# Side-chain chemistry at a nanobody interface with a DUF11 protein

A surface of strands and loops poses a mixed chemical problem: a binder must cover its few exposed hydrophobic groups while finding partners for the charges and backbone atoms that lose their water. Here that surface belonged to a DUF11 domain-containing protein from Gammaproteobacteria, and the binder was a nanobody. All structures and binding outcomes below were computed, and none was measured.

Target sequence: MIKKLTLALSLALMSTFVSAEVTLTNSMFEVVTITAADGSTTDQWQKPDKLVPGERVGYQVEVNNQGTEPAADIVIANPIPEHTEYVQDSAKGLGTQIEFSVDNGKTFALPAQLFVEQNGERVQAQAADYTQVRWKLNQPLAAGTSLTVQYIVKIK

Starting nanobody: QVQLQESGGGLVQAGGSLKLSCTASGLVSSIDEMGWFRQIARKKREFVASIIIGTDVTNYLDSVKGRFIISRDDAKNTLYLQMNSLKPEDTAVYYCAALVSPRGGDPDSAPLYWGQGTQVTVSS

In silico complex, binder last:
């Protein structure tokens, strides 16, 4: 029984270490709107230069499984930074379920199921109320592979 | 309103190749991300590959990485899946999917649109 424990050495310890081999890498970008002559717009993601109120910041979050086993039940969770506001509908990641929190990660739900109290009444939360975003992968992440998701915030 | 029409499925020998196409019509400017899913008989649809519009970030199911290549032709509003080194395990109905963002900030989850599917059969 005990050893199963296997010592420190053994690996039983290593099974937790395999779980710890999933890493997250955040990349930060300035997101600017480019308007064409015909009035159409697109977003360009570029190296950050000046990050002042009103500017948009894009995050790309890469989850990487550096281990030797598939990792099931992967959840990517990131804060909506203080002094920023989540840009509505900006979270992307097909192959995941995207949820948000309004209570600093205590609970997560789809936008239609999120509420906040305003003037004593319960009202549906808006993007400005979001405090975190979360992606739950629909399938295990295979050893040696990665998946990247993204979202945008606006500096207040 | 987005409509997706897949084409390019068929019967192919193991080791062969197929290229799937998915043409989008309707409110195509609202599409934020496109991808491919597949459904093996009696199983849930599983994610295969995706591309985020604008940044061109791609993601792949591990078992197809290195064999399948997702790409887009923005001028034609067409998504492709080049499938190489096909295996019998790749036999499935392949569905194109598009994630769209409603303008004005709808608190509901963004709508996900599906094509009708195209059958890919890989014989051994």
């Amino acid at each position: 029984m005990i050893k199963k424990l296997t010592l420190a050495l053994s690996l039983a310890l290593m099974s937790t270490f395999v779980s710890a081999e999933v890493t997250l890498t955040n990349s930060m970008f300035e997101v600017v709107t480019i308007t064409a002559a015909d009035g159409s717009t697109t977003d360009q993601w570029q190296k950050p230069d000046k990050l002042v109120p009103g500017e948009r910041v894009g995050y790309q979050v890469e989850v990487n499984n550096q281990g030797t086993e598939p990792a099931a039940d992967i959840v990517i969770a990131n804060p909506i930074p203080e002094h920023t506001e989540y840009v509505q509908d900006s979270a992307k990641g097909l192959g995941t379920q995207i949820e948000f929190s309004v209570d600093n990660g205590k609970t997560f739900a789809l936008p239609a199921q999120l509420f906040v109290e305003q003037n004593g009444e319960r009202v549906q939360a808006q993007a400005a109320d979001y405090t975190q975003v979360r992606w739950k992968l629909n399938q295990p992440l295979a050893a040696g592979t990665s998946l990247t998701v993204q979202y945008i915030v606006k500096i207040k | 309103q987005v409509q997706l029409q897949e084409s390019g499925g068929g019967l192919v020998q193991a080791g062969g190749s197929l290229k799937l196409s998915c043409t989008a019509s309707g409110l195509v400017s609202s599409i934020d991300e496109m991808g491919w899913f597949r459904q093996i008989a009696r199983k849930k649809r599983e994610f295969v590959a995706s591309i985020i519009i604008g940044t061109d970030v791609t993601n792949y199911l591990d078992s197809v990485k290195g064999r399948f290549i997702i790409s887009r032709d923005d001028a034609k509003n067409t998504l492709y899946l080049q499938m190489n080194s096909l295996k019998p395990e790749d036999t499935a109905v392949y569905y194109c999917a598009a994630l769209v963002s409603p303008r004005g900030g709808d608190p509901d989850s963004a709508p996900l649109y599906w094509g009708q599917g195209t059958q890919v059969t890989v014989s051994s």

Numbering runs sequentially along each chain rather than by an antibody scheme. Edited residues belong to the binder, and the residues they touch belong to the target. Each variant was compared with the parent sequence, the best design up to that point.

## 1. Positions 33, 103 and 112

The first variant had proline in place of Glu33, asparagine in place of Arg103 and isoleucine in place of Leu112. Glu33, in CDR1, had packed against Gly93 and Leu94 and hydrogen-bonded to their backbone. In CDR3, Arg103 had lacked a steady partner and Leu112 had grazed Leu94.

The variant ranked worse and was dropped. It had no reliable placement on the target, leaving the cause open.

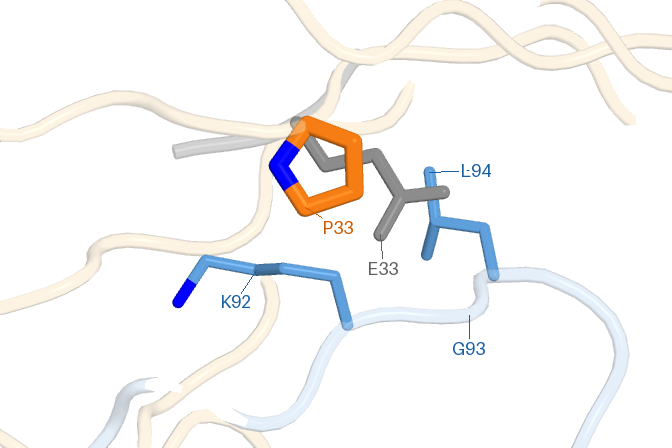
Proline (orange) in place of Glu33 (gray), overlaid beside target Lys92, Gly93 and Leu94 (blue). These views use one predicted model apiece and draw its polar contacts as dashes; the description keeps to bonds found in a majority of the models.

## 2. Positions 102 and 106

CDR3 received serine in place of Pro102, which had rested against Asp89, and asparagine in place of Asp106, which had brushed Gln88.

The predicted effect was neutral, so the parent sequence stayed. Ser102 hydrogen-bonded to Asp89 through side chain and backbone, while Asn106 skimmed Ala112. The new bonds brought no net gain in this pairing.

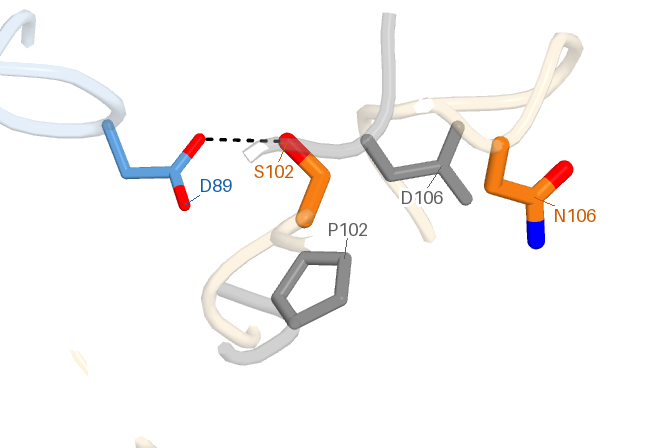
Serine in place of Pro102 and asparagine in place of Asp106, with target Asp89.

## 3. Positions 99 and 102

Serine in place of Pro102, the neighbor of Asp89, was next paired with alanine in place of Leu99, a CDR3 residue in slight contact with Leu94.

This variant came out far ahead in the prediction and became the parent sequence. Ser102 again bonded to Asp89, Ala99 made no steady contact, and the binder's Glu33 now packed against Lys92. Unlike proline, serine offers a carboxylate both a hydroxyl and a backbone NH. The previous variant had those bonds too, so trimming Leu99 may have helped, or Asn106 may have masked their benefit.

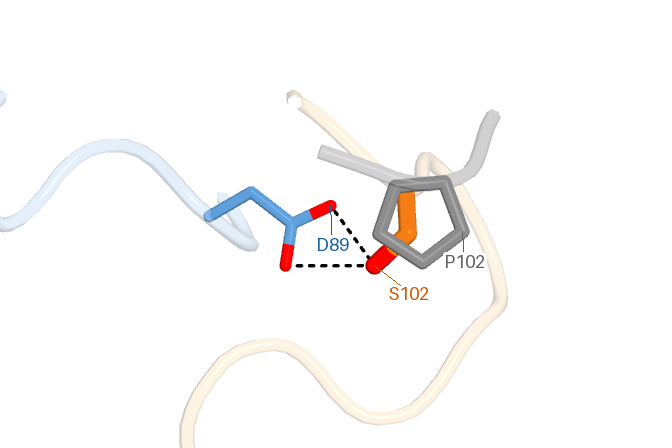
Serine in place of Pro102, with target Asp89.

## 4. Positions 100, 101 and 112

The edits were isoleucine in place of Val100, threonine in place of Ser101 and methionine in place of Leu112. The old residues had lightly touched Lys92, Asp89 and Leu94, respectively.

The predicted effect was negative, and none was kept. Met112 packed against Leu94, but Ile100 only grazed Lys92, and Thr101 only grazed Gln88, Asp89 and Lys92. These contacts did not explain the decline.

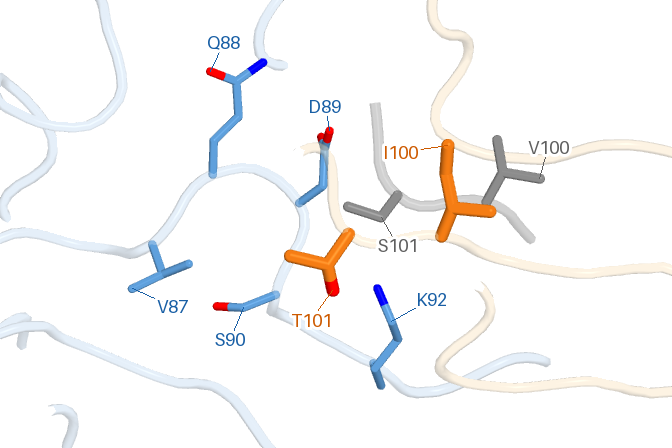
Threonine in place of Ser101 and isoleucine in place of Val100, near target Gln88, Asp89 and Lys92.

## 5. Position 104

This variant carried leucine in place of Gly104, a CDR3 residue without a steady target contact.

It ranked far worse and was discarded. No dependable complex emerged. Glycine may have allowed a tight turn or a close approach that leucine could not.

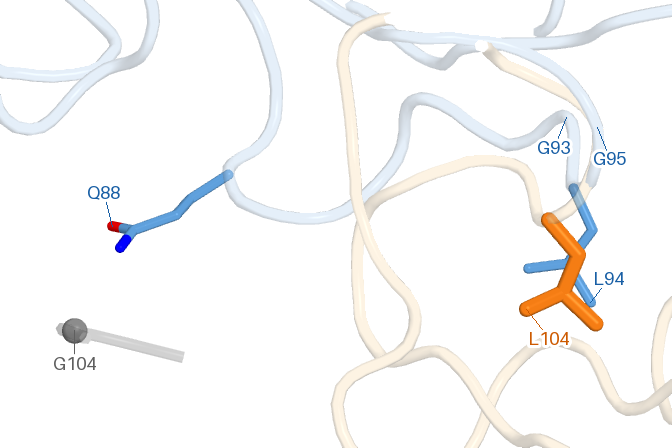
Leucine in place of Gly104, overlaid near target Gln88, Gly93, Leu94 and Gly95.

## 6. Position 105

The sole edit was proline in place of Gly105, which had brushed Gln88.

The variant came out behind in the prediction, leaving the parent sequence unchanged. Pro105 had no steady partner. The binder's Ser101 gained packing against Asp89, but its Glu33 lost Lys92 and its Phe47 lost Gly95, suggesting that a stiffer CDR3 disturbed the wider fit.

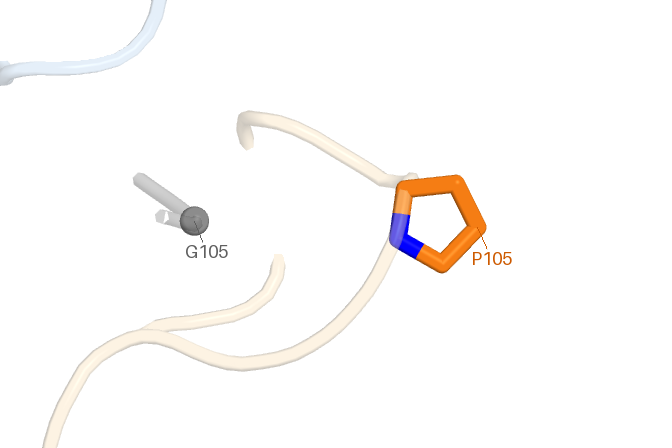
Proline in place of Gly105, with no target residue near enough to draw.

## 7. Position 33

CDR1 received arginine in place of Glu33, which had lain against Lys92, Gly93 and Leu94 and bonded to the backbone of the last two.

The predicted effect was strongly negative, and the edit was dropped. The binder could not be placed with confidence. A long, positive side chain beside the target's Lys92 plausibly brought both repulsion and crowding.

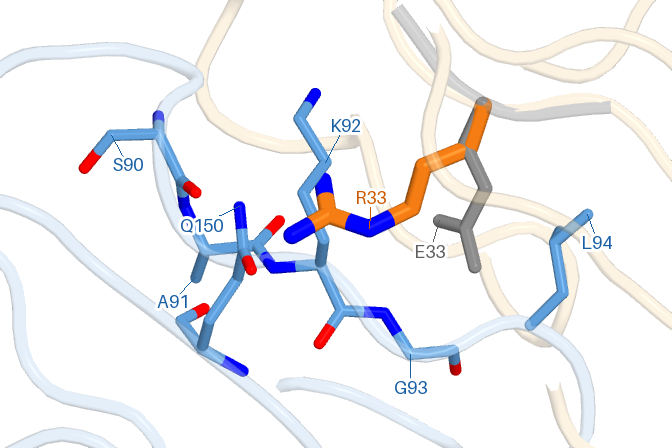
Arginine in place of Glu33, overlaid near target Lys92, Gly93, Leu94 and Gln150.

## 8. Positions 32 and 106

The variant combined tryptophan in place of Asp32 with leucine in place of Asp106. Asp32, in CDR1, had formed a salt bridge with Lys92, whereas Asp106 had only skimmed Gln88.

It ranked far worse and was set aside, with no trustworthy binding arrangement. Losing the lysine's charge partner was a plausible cause, though neither edit was tested alone.

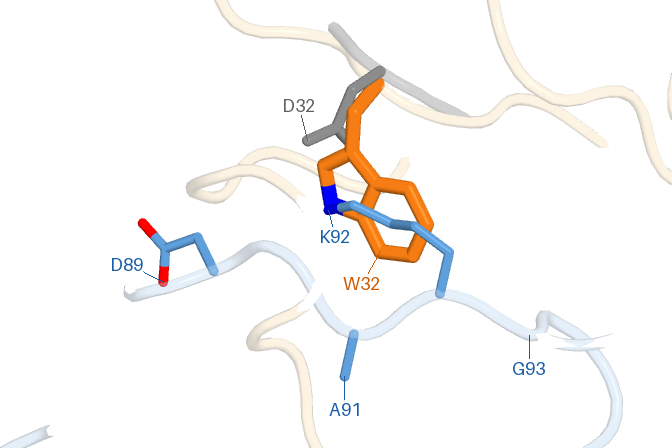
Tryptophan in place of Asp32, overlaid near target Asp89, Lys92 and Gly93.

## 9. Positions 32, 55 and 112

Here the edits were glutamate in place of Asp32, tyrosine in place of Thr55 and proline in place of Leu112. Asp32 had paired with Lys92, and Leu112 had grazed Leu94. Thr55, in CDR2, had packed against Trp45 and hydrogen-bonded to Gln150.

The variant fell far behind in the prediction and was not retained. Its placement was uncertain even though position 32 stayed acidic. Glutamate's length, tyrosine's bulk or proline's rigidity could each have been responsible.

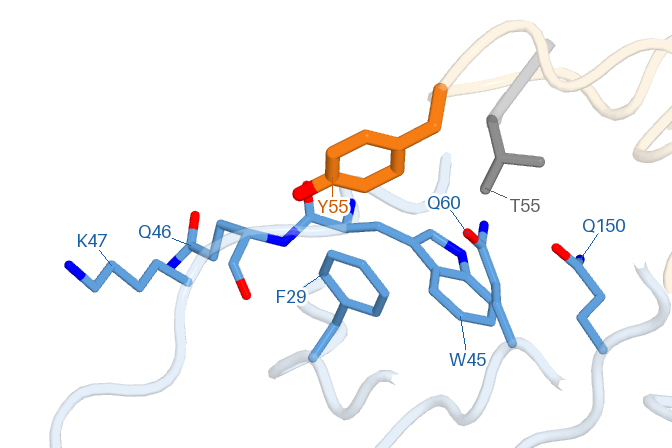
Tyrosine in place of Thr55, near target Trp45, Gln60 and Gln150.

## 10. Position 33

Proline in place of Glu33 was now tried alone. The glutamate had contacted Lys92, Gly93 and Leu94, with hydrogen bonds to the backbone of the latter two.

The variant ranked better and became the parent sequence. Pro33 covered the same residues without those bonds, and the binder shifted. Its Phe47 left Leu94 and Gly95 for Thr145, and its Ser50 lost Leu94, while its Ile52 gained Thr148 and its Asn59 bonded to Ser146. A compact ring may have suited this loop while allowing closer contact with the strand. Proline's different fate in the first variant suggested a dependence on the surrounding sequence.

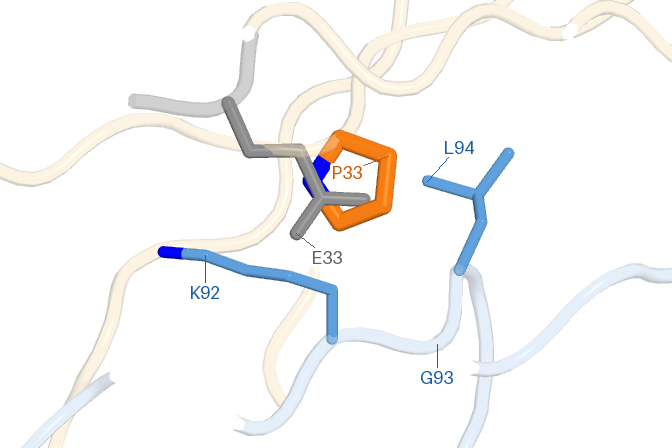
Proline in place of Glu33, with target Lys92, Gly93 and Leu94.

## 11. Positions 35, 52 and 57

This variant had phenylalanine in place of Gly35, glutamine in place of Ile52 and serine in place of Val57. Gly35 had lightly touched Leu94. In CDR2, Ile52 and Val57 had both packed against Thr148, and Ile52 also against Gln150.

The predicted effect was sharply negative, so the parent sequence stood. No credible complex was modelled. The polar replacements may have weakened packing on the strand, or phenylalanine may not have fitted.

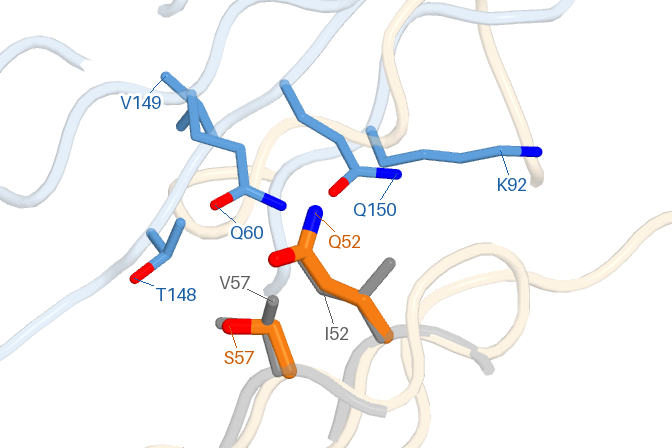
Glutamine in place of Ile52 and serine in place of Val57, overlaid near target Lys92, Thr148 and Gln150.

## 12. Positions 33 and 104

Glutamate in place of Pro33 was combined with serine in place of Gly104. Pro33 had covered Lys92, Gly93 and Leu94, and Gly104 had brushed Ala112.

The variant ranked far worse and was dropped. Glu33 regained its bonds to the target backbone, and Ser104 had no steady contact. The binder shifted again, recovering some packing on Leu94 but losing the contacts with Thr145, Ser146 and Thr148 that had arrived with proline. The decline exceeded proline's earlier gain, hinting that Ser104 also carried a cost.

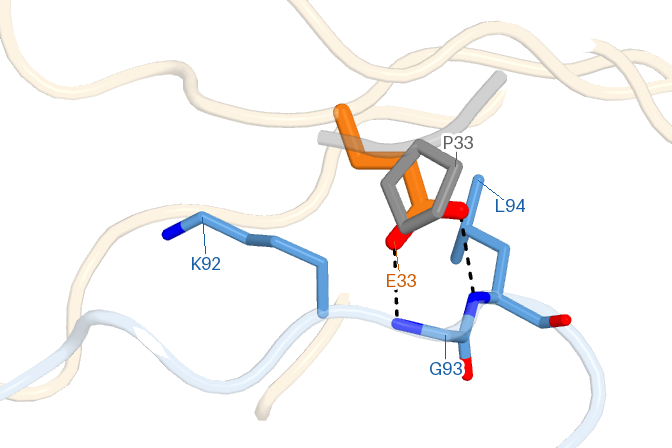
Glutamate in place of Pro33, with target Lys92, Gly93 and Leu94.

## 13. Position 34

The only edit was leucine in place of Met34, which had grazed Leu94.

Although conservative, it came out far behind in the prediction and was discarded. The binder found no reliable position. This residue usually points into a nanobody's core, so a branched side chain may have displaced CDR1.

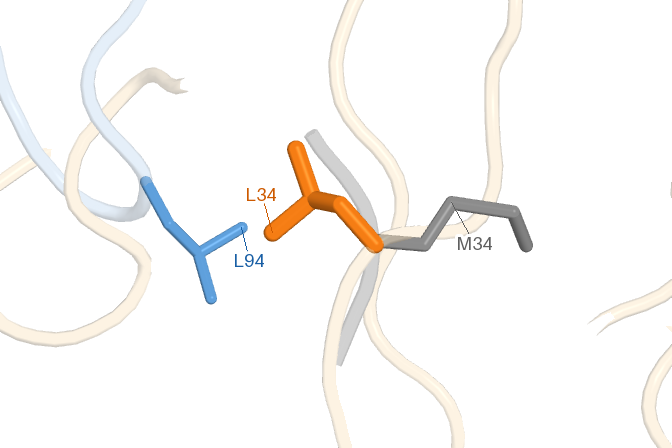
Leucine in place of Met34, overlaid near target Leu94.

## 14. Positions 54, 103 and 110

The variant carried arginine in place of Gly54, aspartate in place of Arg103 and lysine in place of Ala110. Gly54 had skimmed Asp43 and Ala110 had skimmed Asn138, while Arg103 by now formed a salt bridge with Asp89.

It ranked far worse and was not kept. The modelled complex was unreliable. Asp103 may have repelled the target's Asp89, but either added positive side chain could also have interfered.

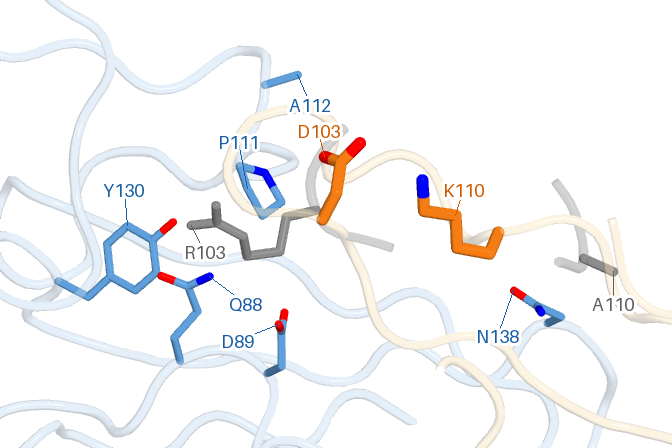
Lysine in place of Ala110 and aspartate in place of Arg103, overlaid near target Asp89, Ala112 and Asn138.

## 15. Positions 55, 103 and 112

The edits were serine in place of Thr55, asparagine in place of Arg103 and isoleucine in place of Leu112. Thr55 had touched Trp45 and bonded to Gln150, Arg103 had paired with Asp89, and Leu112 had packed against Leu94 and Gly95.

The predicted effect was positive, and all three were kept. Ser55 and Ile112 preserved their predecessors' contacts, while Asn103 only brushed Gln88 and Asp89. The salt bridge thus appeared dispensable, although the contacts did not reveal the source of the gain.

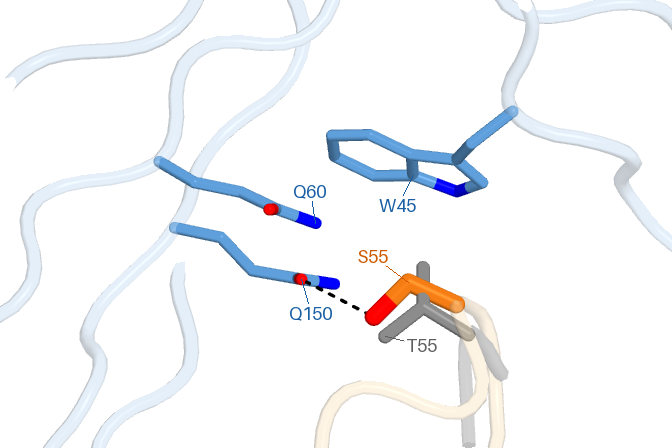
Serine in place of Thr55, with target Trp45, Gln60 and Gln150.

## What the predictions favored

Variant 15 was the best design, ranking far better than the start with a confidently predicted interface. It carried Pro33, Ser55, Ala99, Ser102, Asn103 and Ile112, including all three edits that had ranked worse together in the first variant.

Final nanobody: QVQLQESGGGLVQAGGSLKLSCTASGLVSSIDPMGWFRQIARKKREFVASIIIGSDVTNYLDSVKGRFIISRDDAKNTLYLQMNSLKPEDTAVYYCAAAVSSNGGDPDSAPIYWGQGTQVTVSS

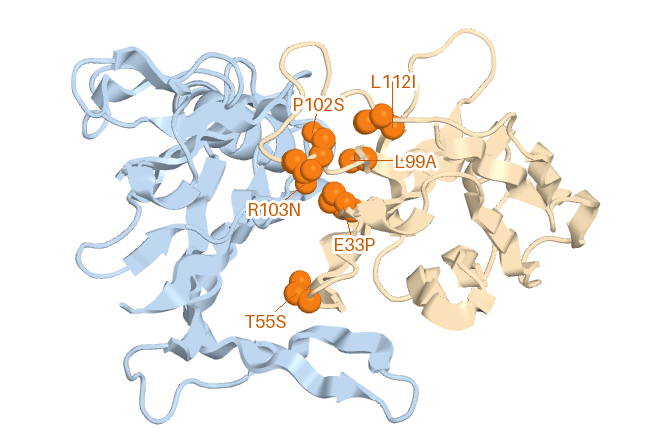
The final complex, with the target pale blue, the binder pale orange and side chains that differ from the start as orange spheres.

Along the target loop from Lys92 to Gly95, the predictions favored close, largely nonpolar packing from the binder's Pro33, Phe37 and Ile112, with Asp32 and Ser101 as polar neighbors for the lysine. The target's Asp89 was served by a neutral hydrogen-bond donor, first Ser102 and finally the backbone of Gly104.

On the target strand from Gly144 to Gln150, the favored designs kept hydrophobic side chains at binder positions 47, 52 and 57, with Asn59 bonding to Ser146 and Thr148. A small hydroxyl side chain at binder position 55 met the target's Trp45 and Gln150.

The predictions disfavored arginine at binder position 33, leucine at 34 or 104, and proline at 105. Bulky residues at 32, 35 or 55, polar ones at 52 and 57, and an acid at 103 were also suspect, though tested only alongside other edits.